The target is an acyl carrier protein from Actinomycetes.

Target sequence: MTSSAVPSPADVRSRTRDALRQRLGPLDTVPDETPLPDALGPRYDSLTALECIGLVEAEFGIEVDFIEHDVRHAFRSIAAITGFVHDLLEDQASLRAHR

Starting binder sequence: SLREAVEALEELLQELEELAAQGEKADEKELKRLMREVGRAVKAVTREVKKVRAEAKAKGIKKPSKKMRKLIRRGLAVAKKAFQFLNYLSDLLQ

Structure prediction before any mutation:
Amino acid sequence: MTSSAVPSPADVRSRTRDALRQRLGPLDTVPDETPLPDALGPRYDSLTALECIGLVEAEFGIEVDFIEHDVRHAFRSIAAITGFVHDLLEDQASLRAHR
Amino acid sequence: SLREAVEALEELLQELEELAAQGEKADEKELKRLMREVGRAVKAVTREVKKVRAEAKAKGIKKPSKKMRKLIRRGLAVAKKAFQFLNYLSDLLQ
């Protein structure tokens, strides 16, 4: 048995905020539910989103498929990213457990 | 390298644009295959830019050479264009 337990949603949230902080700076005033374009304005453009996707991929060891996933929706807010990552990790853990 | 990643993305994006220009006649399976290749190439460019910036920081250099800065600008511009095009095509295919 090689799989560890899927991180809790709270743990995923905390790690997501830490990963995003590397590019976006402090996020303590940004609510989870607020769309990042609204909270950050022009600072959050397409290139910034690409960089954030990369940071999240690295943090969790996941691969975001730009075609399979609705990336703009999934990366809209901290809450959306957290849910997307948690679901992906759950799916991966489920596939491993099925073996 | 960054140059290789940028050139690969530029070639793949051109191929994707040409296929997409066929409109409804384009083979959807081939279109999706190219979109995935472009997506991977976009990630490779952003990864290489991060490496170059990290290497410059580690060496205490305030900014990379002029030639390297031009390459970074070229790479980020094409990555942004490609990402936006992928989003556009994904919307069309829904």

All structures and outcomes described here are computed rather than measured, so treat them as plausible but untested predictions.

## Step 1: Leu76 and Ser90

Q: The binder's Leu76 rests against the target's Leu47, while its Ser90 grazes the target's Phe66 and Ile67. What happens on changing Leu76 to Gln and Ser90 to Val?

A: The pair is expected to help, and this design becomes the current lead. Gln76 stays against Leu47, Val90 settles onto Ile67, and the binder's Thr46 meets the target's Glu51. Valine may suit its nonpolar neighbour better than serine does, but neither change can be credited alone.

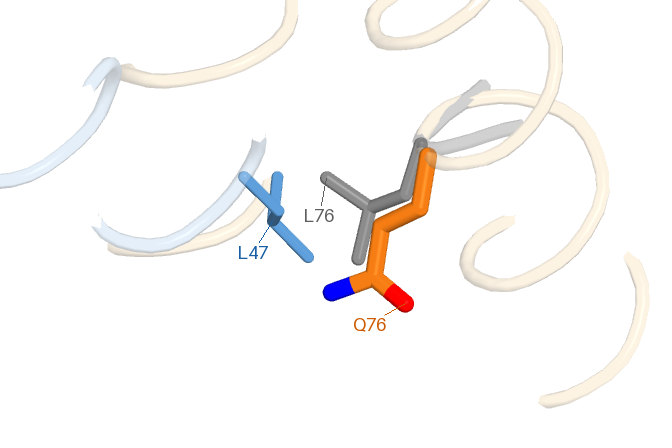
Leu76 to Gln, with the old side chain in gray, the new one in orange and the target's Leu47 in blue. In every panel, a dashed line is a polar contact in that particular model; the text follows the consensus of the predictions, so the two can differ.

## Step 2: Arg36

Q: The binder's Arg36 forms a salt bridge with the target's Asp65 and leans on its Ile67. What does Arg36 to Tyr do?

A: It is expected to make little difference, so arginine stays. Tyrosine lies against Asp65, without the charge pairing or the Ile67 contact, which suggests that both are dispensable here.

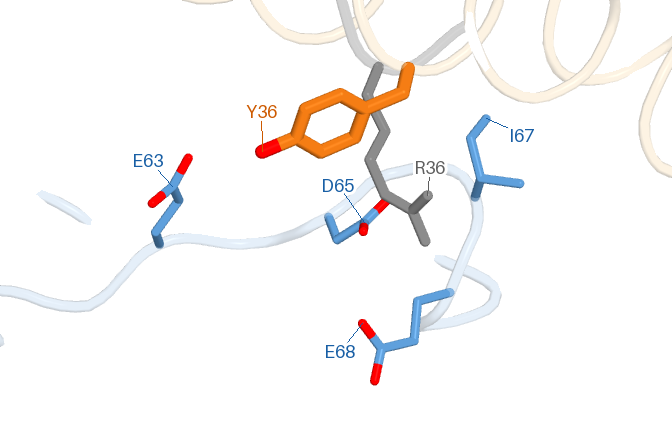
Arg36 to Tyr beside the target's Glu63, Asp65, Ile67 and Glu68.

## Step 3: Asn87

Q: On the binder's third helix, Asn87 sits against the target's Arg72. How does Asn87 to Leu fare?

A: This change is expected to help a great deal, and it joins the current lead. Leu87 keeps the contact with Arg72 and adds a backbone hydrogen bond to it. The binder's Phe83 now reaches the target's Ser46 and Ile53, and its Arg36 pairs with the target's Glu68. Leucine probably suits the hydrocarbon stretch of Arg72 and may seat the whole helix better.

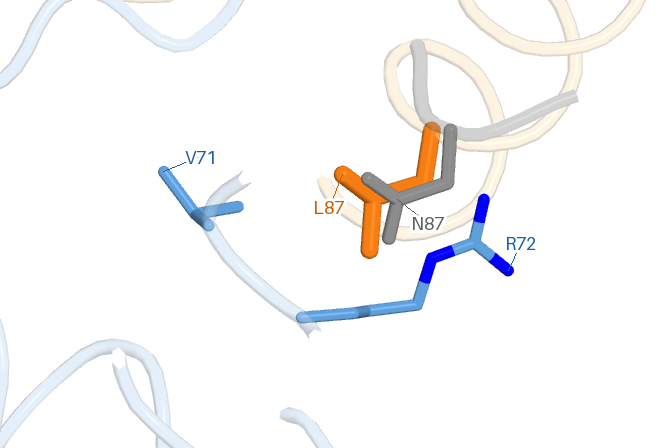
Asn87 to Leu near the target's Val71 and Arg72.

## Step 4: Phe83

Q: The binder's Phe83 nestles among the target's Ser46, Leu50, Ile53, Phe66 and Val71. What about Phe83 to Arg?

A: Arginine is expected to hurt badly and is not kept. The binder can no longer be placed reliably on the target, so its new contacts are unknown. A likely cause is the cost of burying a charge in a mostly nonpolar patch.

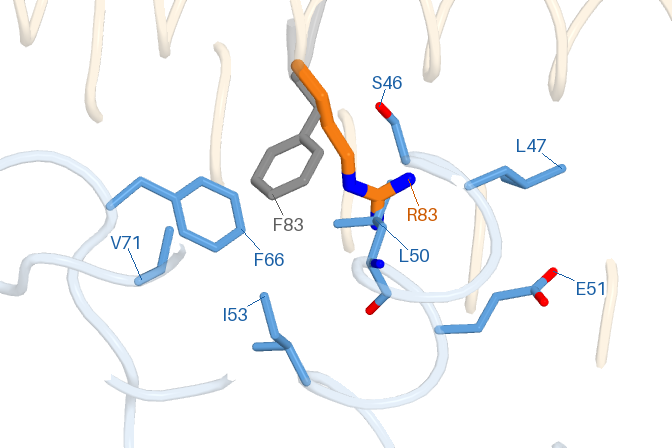
Phe83 to Arg, laid onto the earlier design's pose, with target residues including Leu50, Ile53, Phe66 and Val71.

## Step 5: Ala79

Q: The binder's Ala79 only brushes the target's Leu50. What follows from Ala79 to Gly?

A: The change is expected to hurt, so alanine remains. Glycine has similarly faint contact with Leu50, and the binder's Gln76 gains a hydrogen bond to the target's Glu51. These contacts do not explain the loss, though glycine's flexibility may weaken the helix.

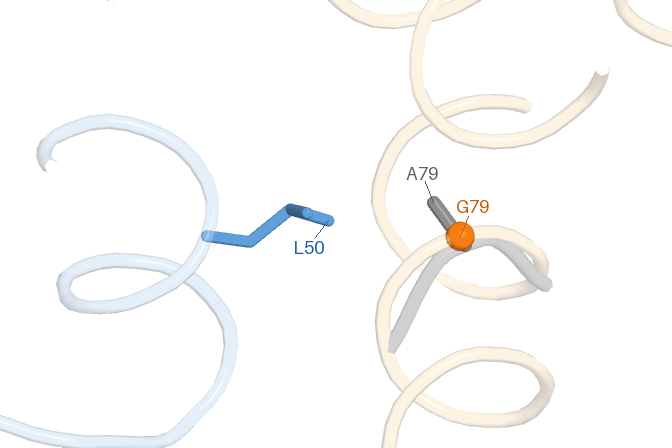
Ala79 to Gly next to the target's Leu50.

## Step 6: Gly39 and Ala79

Q: The binder's Gly39 and Ala79 lightly touch the target's Phe66 and Leu50, respectively. What comes of Gly39 to Tyr with Ala79 to Glu?

A: Together they are expected to hurt considerably, and neither is kept. Tyr39 lies on Phe66 and hydrogen bonds to the target's Glu57, while Glu79 sits near the like charge of the target's Glu51. The binder's Lys43 pairs with the target's Glu63 but loses its packing against Glu57 and Phe66 and its hydrogen bond to the target's Val64 backbone. Crowding, repulsion or both could be responsible.

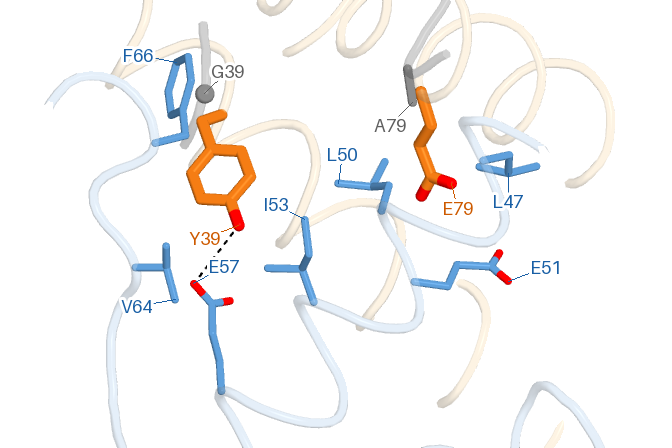
Gly39 to Tyr and Ala79 to Glu, with target residues including Leu50, Glu51, Glu57 and Phe66.

## Step 7: Phe83

Q: The ring of the binder's Phe83 touches the target's Ser46, Leu50, Ile53, Phe66 and Val71. How does Phe83 to Ser compare?

A: It is expected to hurt severely, and the current lead stands. The binder shifts, leaving Ser83 against the target's Ser46 and Leu47. New contacts form elsewhere, but the binder's Val42 leaves Leu50 and its Lys43 loses the bond to the target's Val64. Serine seems too small and polar to fill the ring's place.

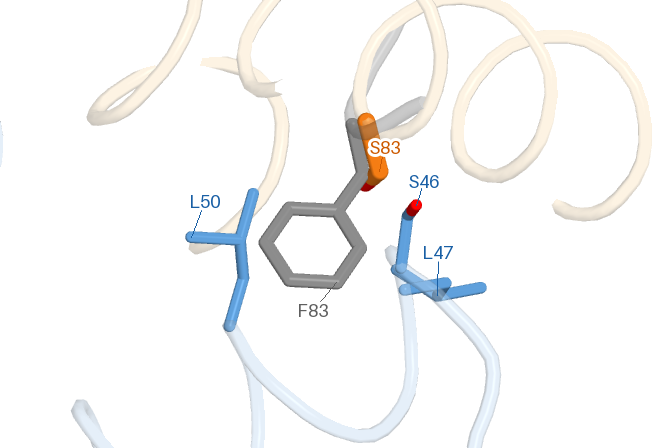
Phe83 to Ser, with the old binder laid onto the new pose, near the target's Ser46, Leu47 and Leu50.

## Step 8: Gln84

Q: The binder's Gln84 touches the target's Ser46 and hydrogen bonds to it. What is the effect of Gln84 to Glu?

A: Glutamate is expected to help and is carried forward. It keeps both interactions with Ser46, while the binder's Leu86 eases away from the target's Phe66. The contacts offer no clear explanation, although a charged carboxylate may accept a stronger hydrogen bond than an amide.

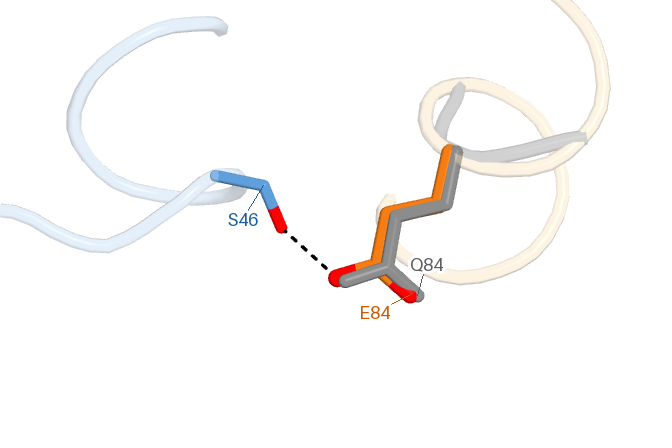
Gln84 to Glu beside the target's Ser46.

## Step 9: Leu86

Q: The binder's Leu86 now just skims the target's Phe66. What does Leu86 to Val bring?

A: No real change is expected, and leucine stays. Valine also makes only glancing contact with Phe66, so shortening this side chain probably gives up little.

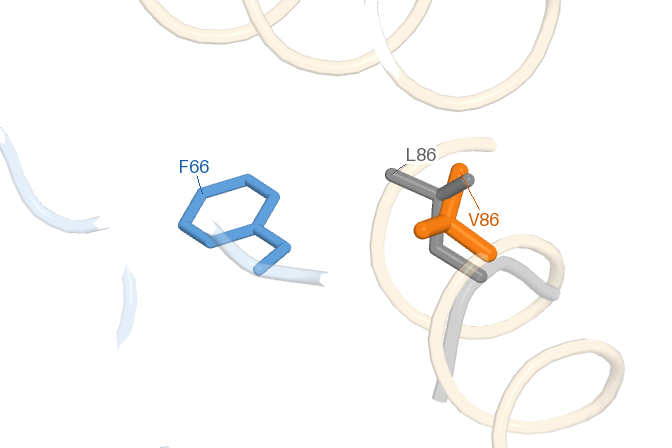
Leu86 to Val near the target's Phe66.

## Step 10: Arg36

Q: In the current lead, Arg36 pairs with the target's Asp65 and Glu68 and rests on its Ile67. What about Arg36 to Val?

A: The swap is expected to be roughly neutral and is not adopted. Valine keeps the Ile67 contact without either salt bridge, and the binder's Val42 meets the target's Phe66. As with tyrosine, the result suggests that these charge pairs add little, perhaps because water competes for them.

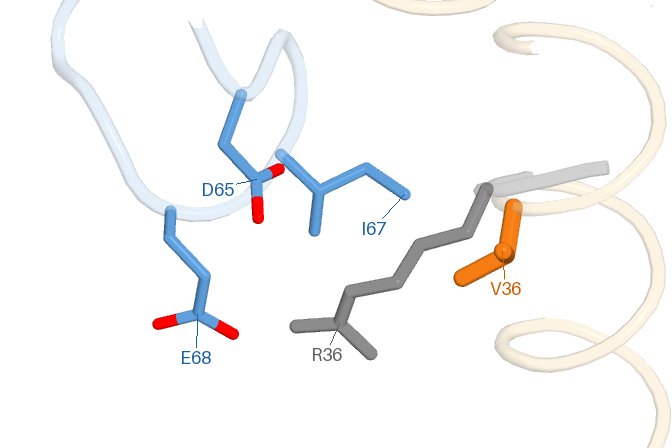
Arg36 to Val with the target's Asp65, Ile67 and Glu68.

## Step 11: Lys43

Q: Lys43, on the binder's second helix, forms a salt bridge with the target's Glu57, hydrogen bonds to its Val64 backbone and lies along its Phe66. How does Lys43 to Phe fare?

A: It is expected to hurt a lot, so lysine remains. The ring touches the target's Leu50, Ile53, Gly54, Glu57 and Phe66, but makes neither polar bond. The binder also loses contacts from Lys80, Phe83 and Leu87 to the target's Asp45, Val71 and Arg72, respectively. Broader packing apparently cannot replace a well-placed charge.

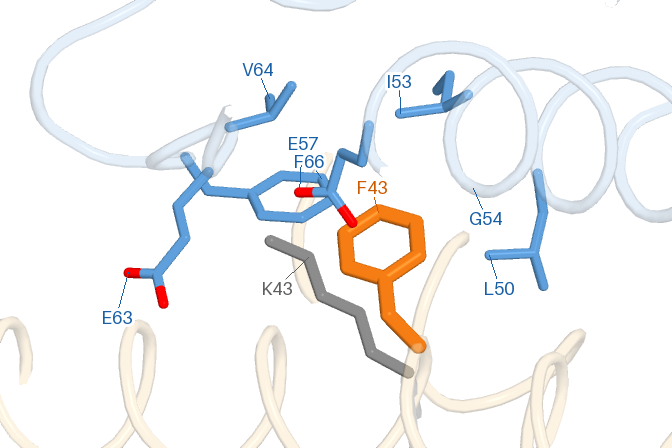
Lys43 to Phe among target residues including Leu50, Glu57, Val64 and Phe66.

## Step 12: Phe83 and Glu84

Q: The binder's Phe83 fills the patch around the target's Leu50 and Phe66, and its Glu84 hydrogen bonds to the target's Ser46. What happens with Phe83 to Leu and Glu84 to Lys?

A: This combination is expected to hurt greatly and is set aside. Leu83 keeps Leu50 and Phe66 but misses the target's Ser46, Ile53 and Val71. Lys84 finds no lasting partner, and the binder's Lys80 loses its salt bridge to the target's Asp45. Either change could account for the damage.

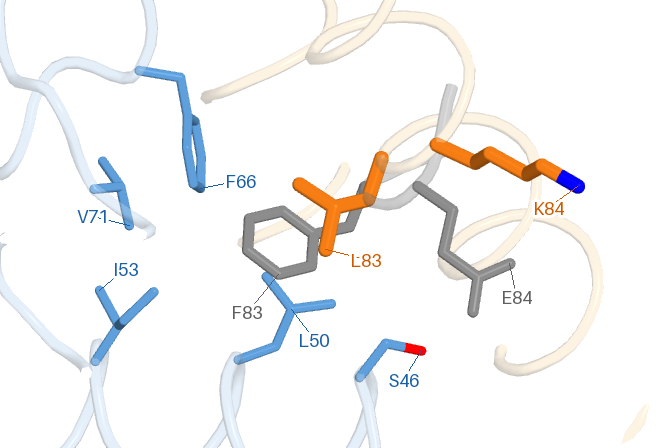
Phe83 to Leu and Glu84 to Lys, with the target's Ser46, Leu50, Ile53, Phe66 and Val71.

## Step 13: Lys43 and Thr46

Q: The binder's Lys43 engages the target's Glu57, Val64 and Phe66, while its Thr46 touches the target's Glu51. What results from Lys43 to Ala plus Thr46 to Tyr?

A: The pair is expected to hurt badly, and the current lead is unchanged. No dependable arrangement of the complex emerges. Losing lysine's polar bonds is a plausible cause, but the bulky tyrosine may contribute too.

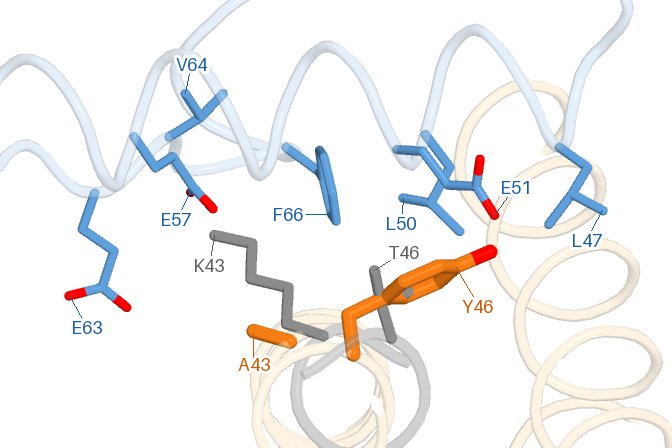
Lys43 to Ala and Thr46 to Tyr, with target residues including Glu51, Glu57, Val64 and Phe66.

## Step 14: Lys43

Q: The binder's Lys43 runs along the target's Phe66 and bonds to its Glu57 and Val64. What does Lys43 to Tyr do?

A: Tyrosine is expected to hurt substantially and is dropped. It lies against the target's Leu50, Ile53, Glu57 and Phe66, with no salt bridge or backbone bond. The binder's Lys80 also lets go of the target's Asp45 and Leu47. A hydroxyl on a rigid ring seems a poor substitute for a flexible, charged amine.

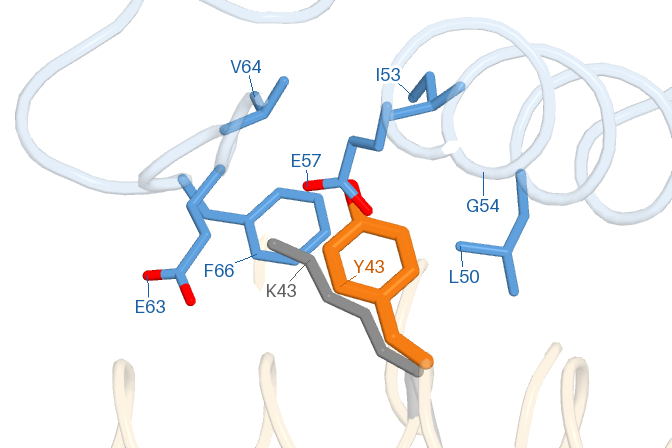
Lys43 to Tyr among target residues including Ile53, Glu57, Val64 and Phe66.

## Step 15: Phe83 and Leu86

Q: The binder's Phe83 spans the target's Ser46, Leu50, Ile53, Phe66 and Val71, while its Leu86 grazes Phe66. How do Phe83 to Leu and Leu86 to Met fare together?

A: They are expected to hurt heavily, so neither goes forward. Met86 makes fuller contact with Phe66, but Leu83 reaches only Leu50 and Phe66. The missing ring is the likelier culprit, though the leucine change is not tested alone.

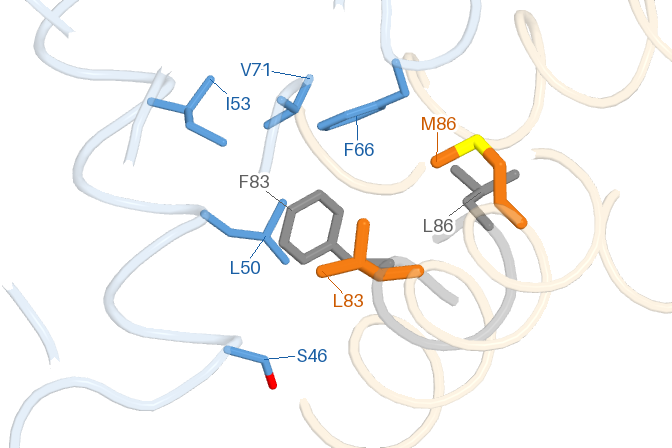
Phe83 to Leu and Leu86 to Met, with the target's Ser46, Leu50, Ile53, Phe66 and Val71.

## Step 16: Lys59

Q: Lys59, on the binder's second helix, has no consistent contact with the target. What about Lys59 to Arg?

A: This is expected to leave things much as they are, and lysine stays. Arginine finds no partner either, as seems reasonable for a swap that preserves charge away from the interface.

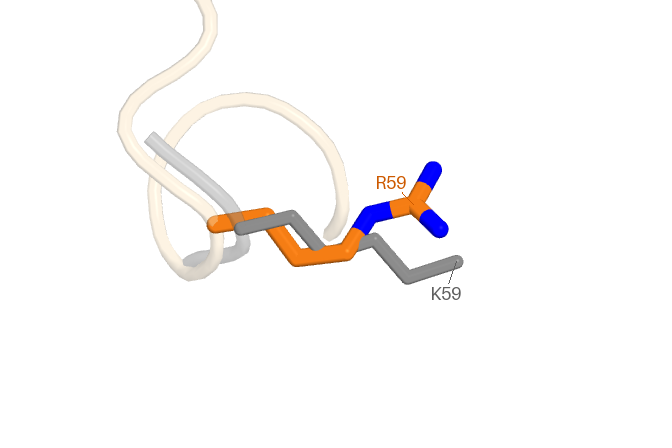
Lys59 to Arg, with no target residue close enough to draw.

## Step 17: Val42

Q: The binder's Val42 presses against the target's Leu50. What follows from Val42 to Ala?

A: Alanine is expected to help, and it enters the current lead. It hardly reaches Leu50, but the binder's Thr46 takes up that contact. The binder's Arg40 gains a salt bridge with the target's Glu63, while its Arg36 gives up the target's Glu68 and lies closer against Asp65. A smaller side chain may let the second helix settle more comfortably.

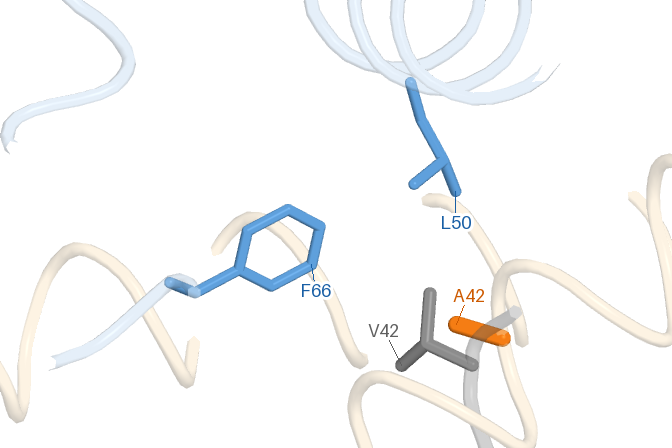
Val42 to Ala beside the target's Leu50 and Phe66.

## Step 18: Phe83

Q: The binder's Phe83 still contacts the target's Ser46, Leu50, Ile53, Phe66 and Val71. What is the effect of Phe83 to Gln?

A: It is expected to hurt sharply, so phenylalanine stays. Glutamine retains Ser46, Leu50 and Phe66 but loses Ile53 and Val71, and the binder's Lys43 slips off Phe66. A polar amide probably matches this oily surface poorly.

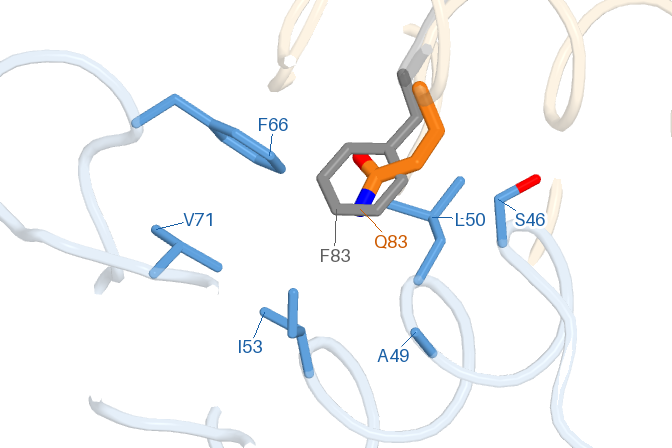
Phe83 to Gln among target residues including Ser46, Leu50, Ile53, Phe66 and Val71.

## Step 19: Met35

Q: The binder's Met35 lies against the target's Ile67. How does Met35 to Glu compare?

A: The change is expected to hurt and is not kept. Glu35 still touches Ile67, and the binder's Arg36 regains its salt bridge with the target's Glu68. The likely cost is placing a negative charge against a nonpolar residue in an already acidic loop.

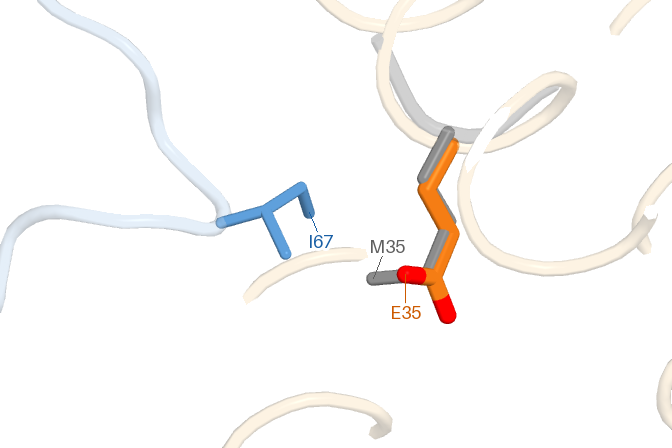
Met35 to Glu next to the target's Ile67.

## What this target wants

The best design overall is the one from step 17, predicted to be far better than the start. It carries Val42 to Ala, Leu76 to Gln, Gln84 to Glu, Asn87 to Leu and Ser90 to Val.

Final binder sequence: SLREAVEALEELLQELEELAAQGEKADEKELKRLMREVGRAAKAVTREVKKVRAEAKAKGIKKPSKKMRKLIRRGQAVAKKAFEFLLYLVDLLQ

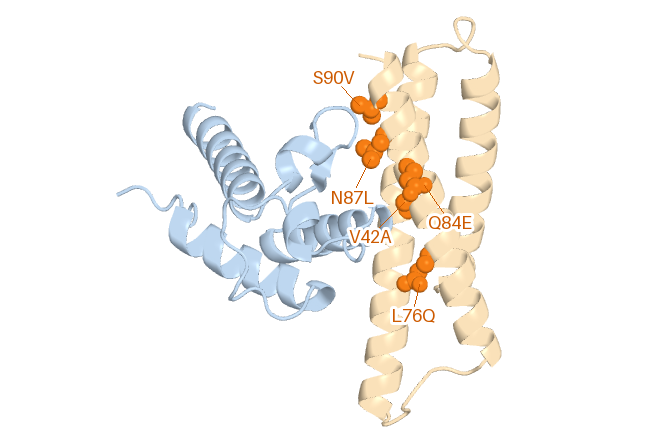
The final complex, with the target in pale blue, the binder in pale orange and side chains that differ from the start as orange spheres.

The predictions favor two anchors on the binder. Phe83 supplies a large, nonpolar ring for the target's Leu50, Ile53, Phe66 and Val71. Lys43 supplies a slender, positive side chain that reaches the target's Glu57 and Val64 backbone.

Around them, the predictions favor leucine at binder position 87 against the target's Arg72, glutamate at 84 beside its Ser46, and methionine over glutamate at 35 against its Ile67. Alanine is preferred to valine at 42 and to glycine at 79, both near the target's Leu50. The binder's Gln76 and Val90 are supported only as a pair, while positions 36, 59 and 86 tolerate the single changes tried.

The predictions argue against polar or charged replacements at 83, aromatic rings at 43 and, less certainly, bulk at 39 or an acid at 79. Touching more of this target is not enough if it costs the binder either anchor.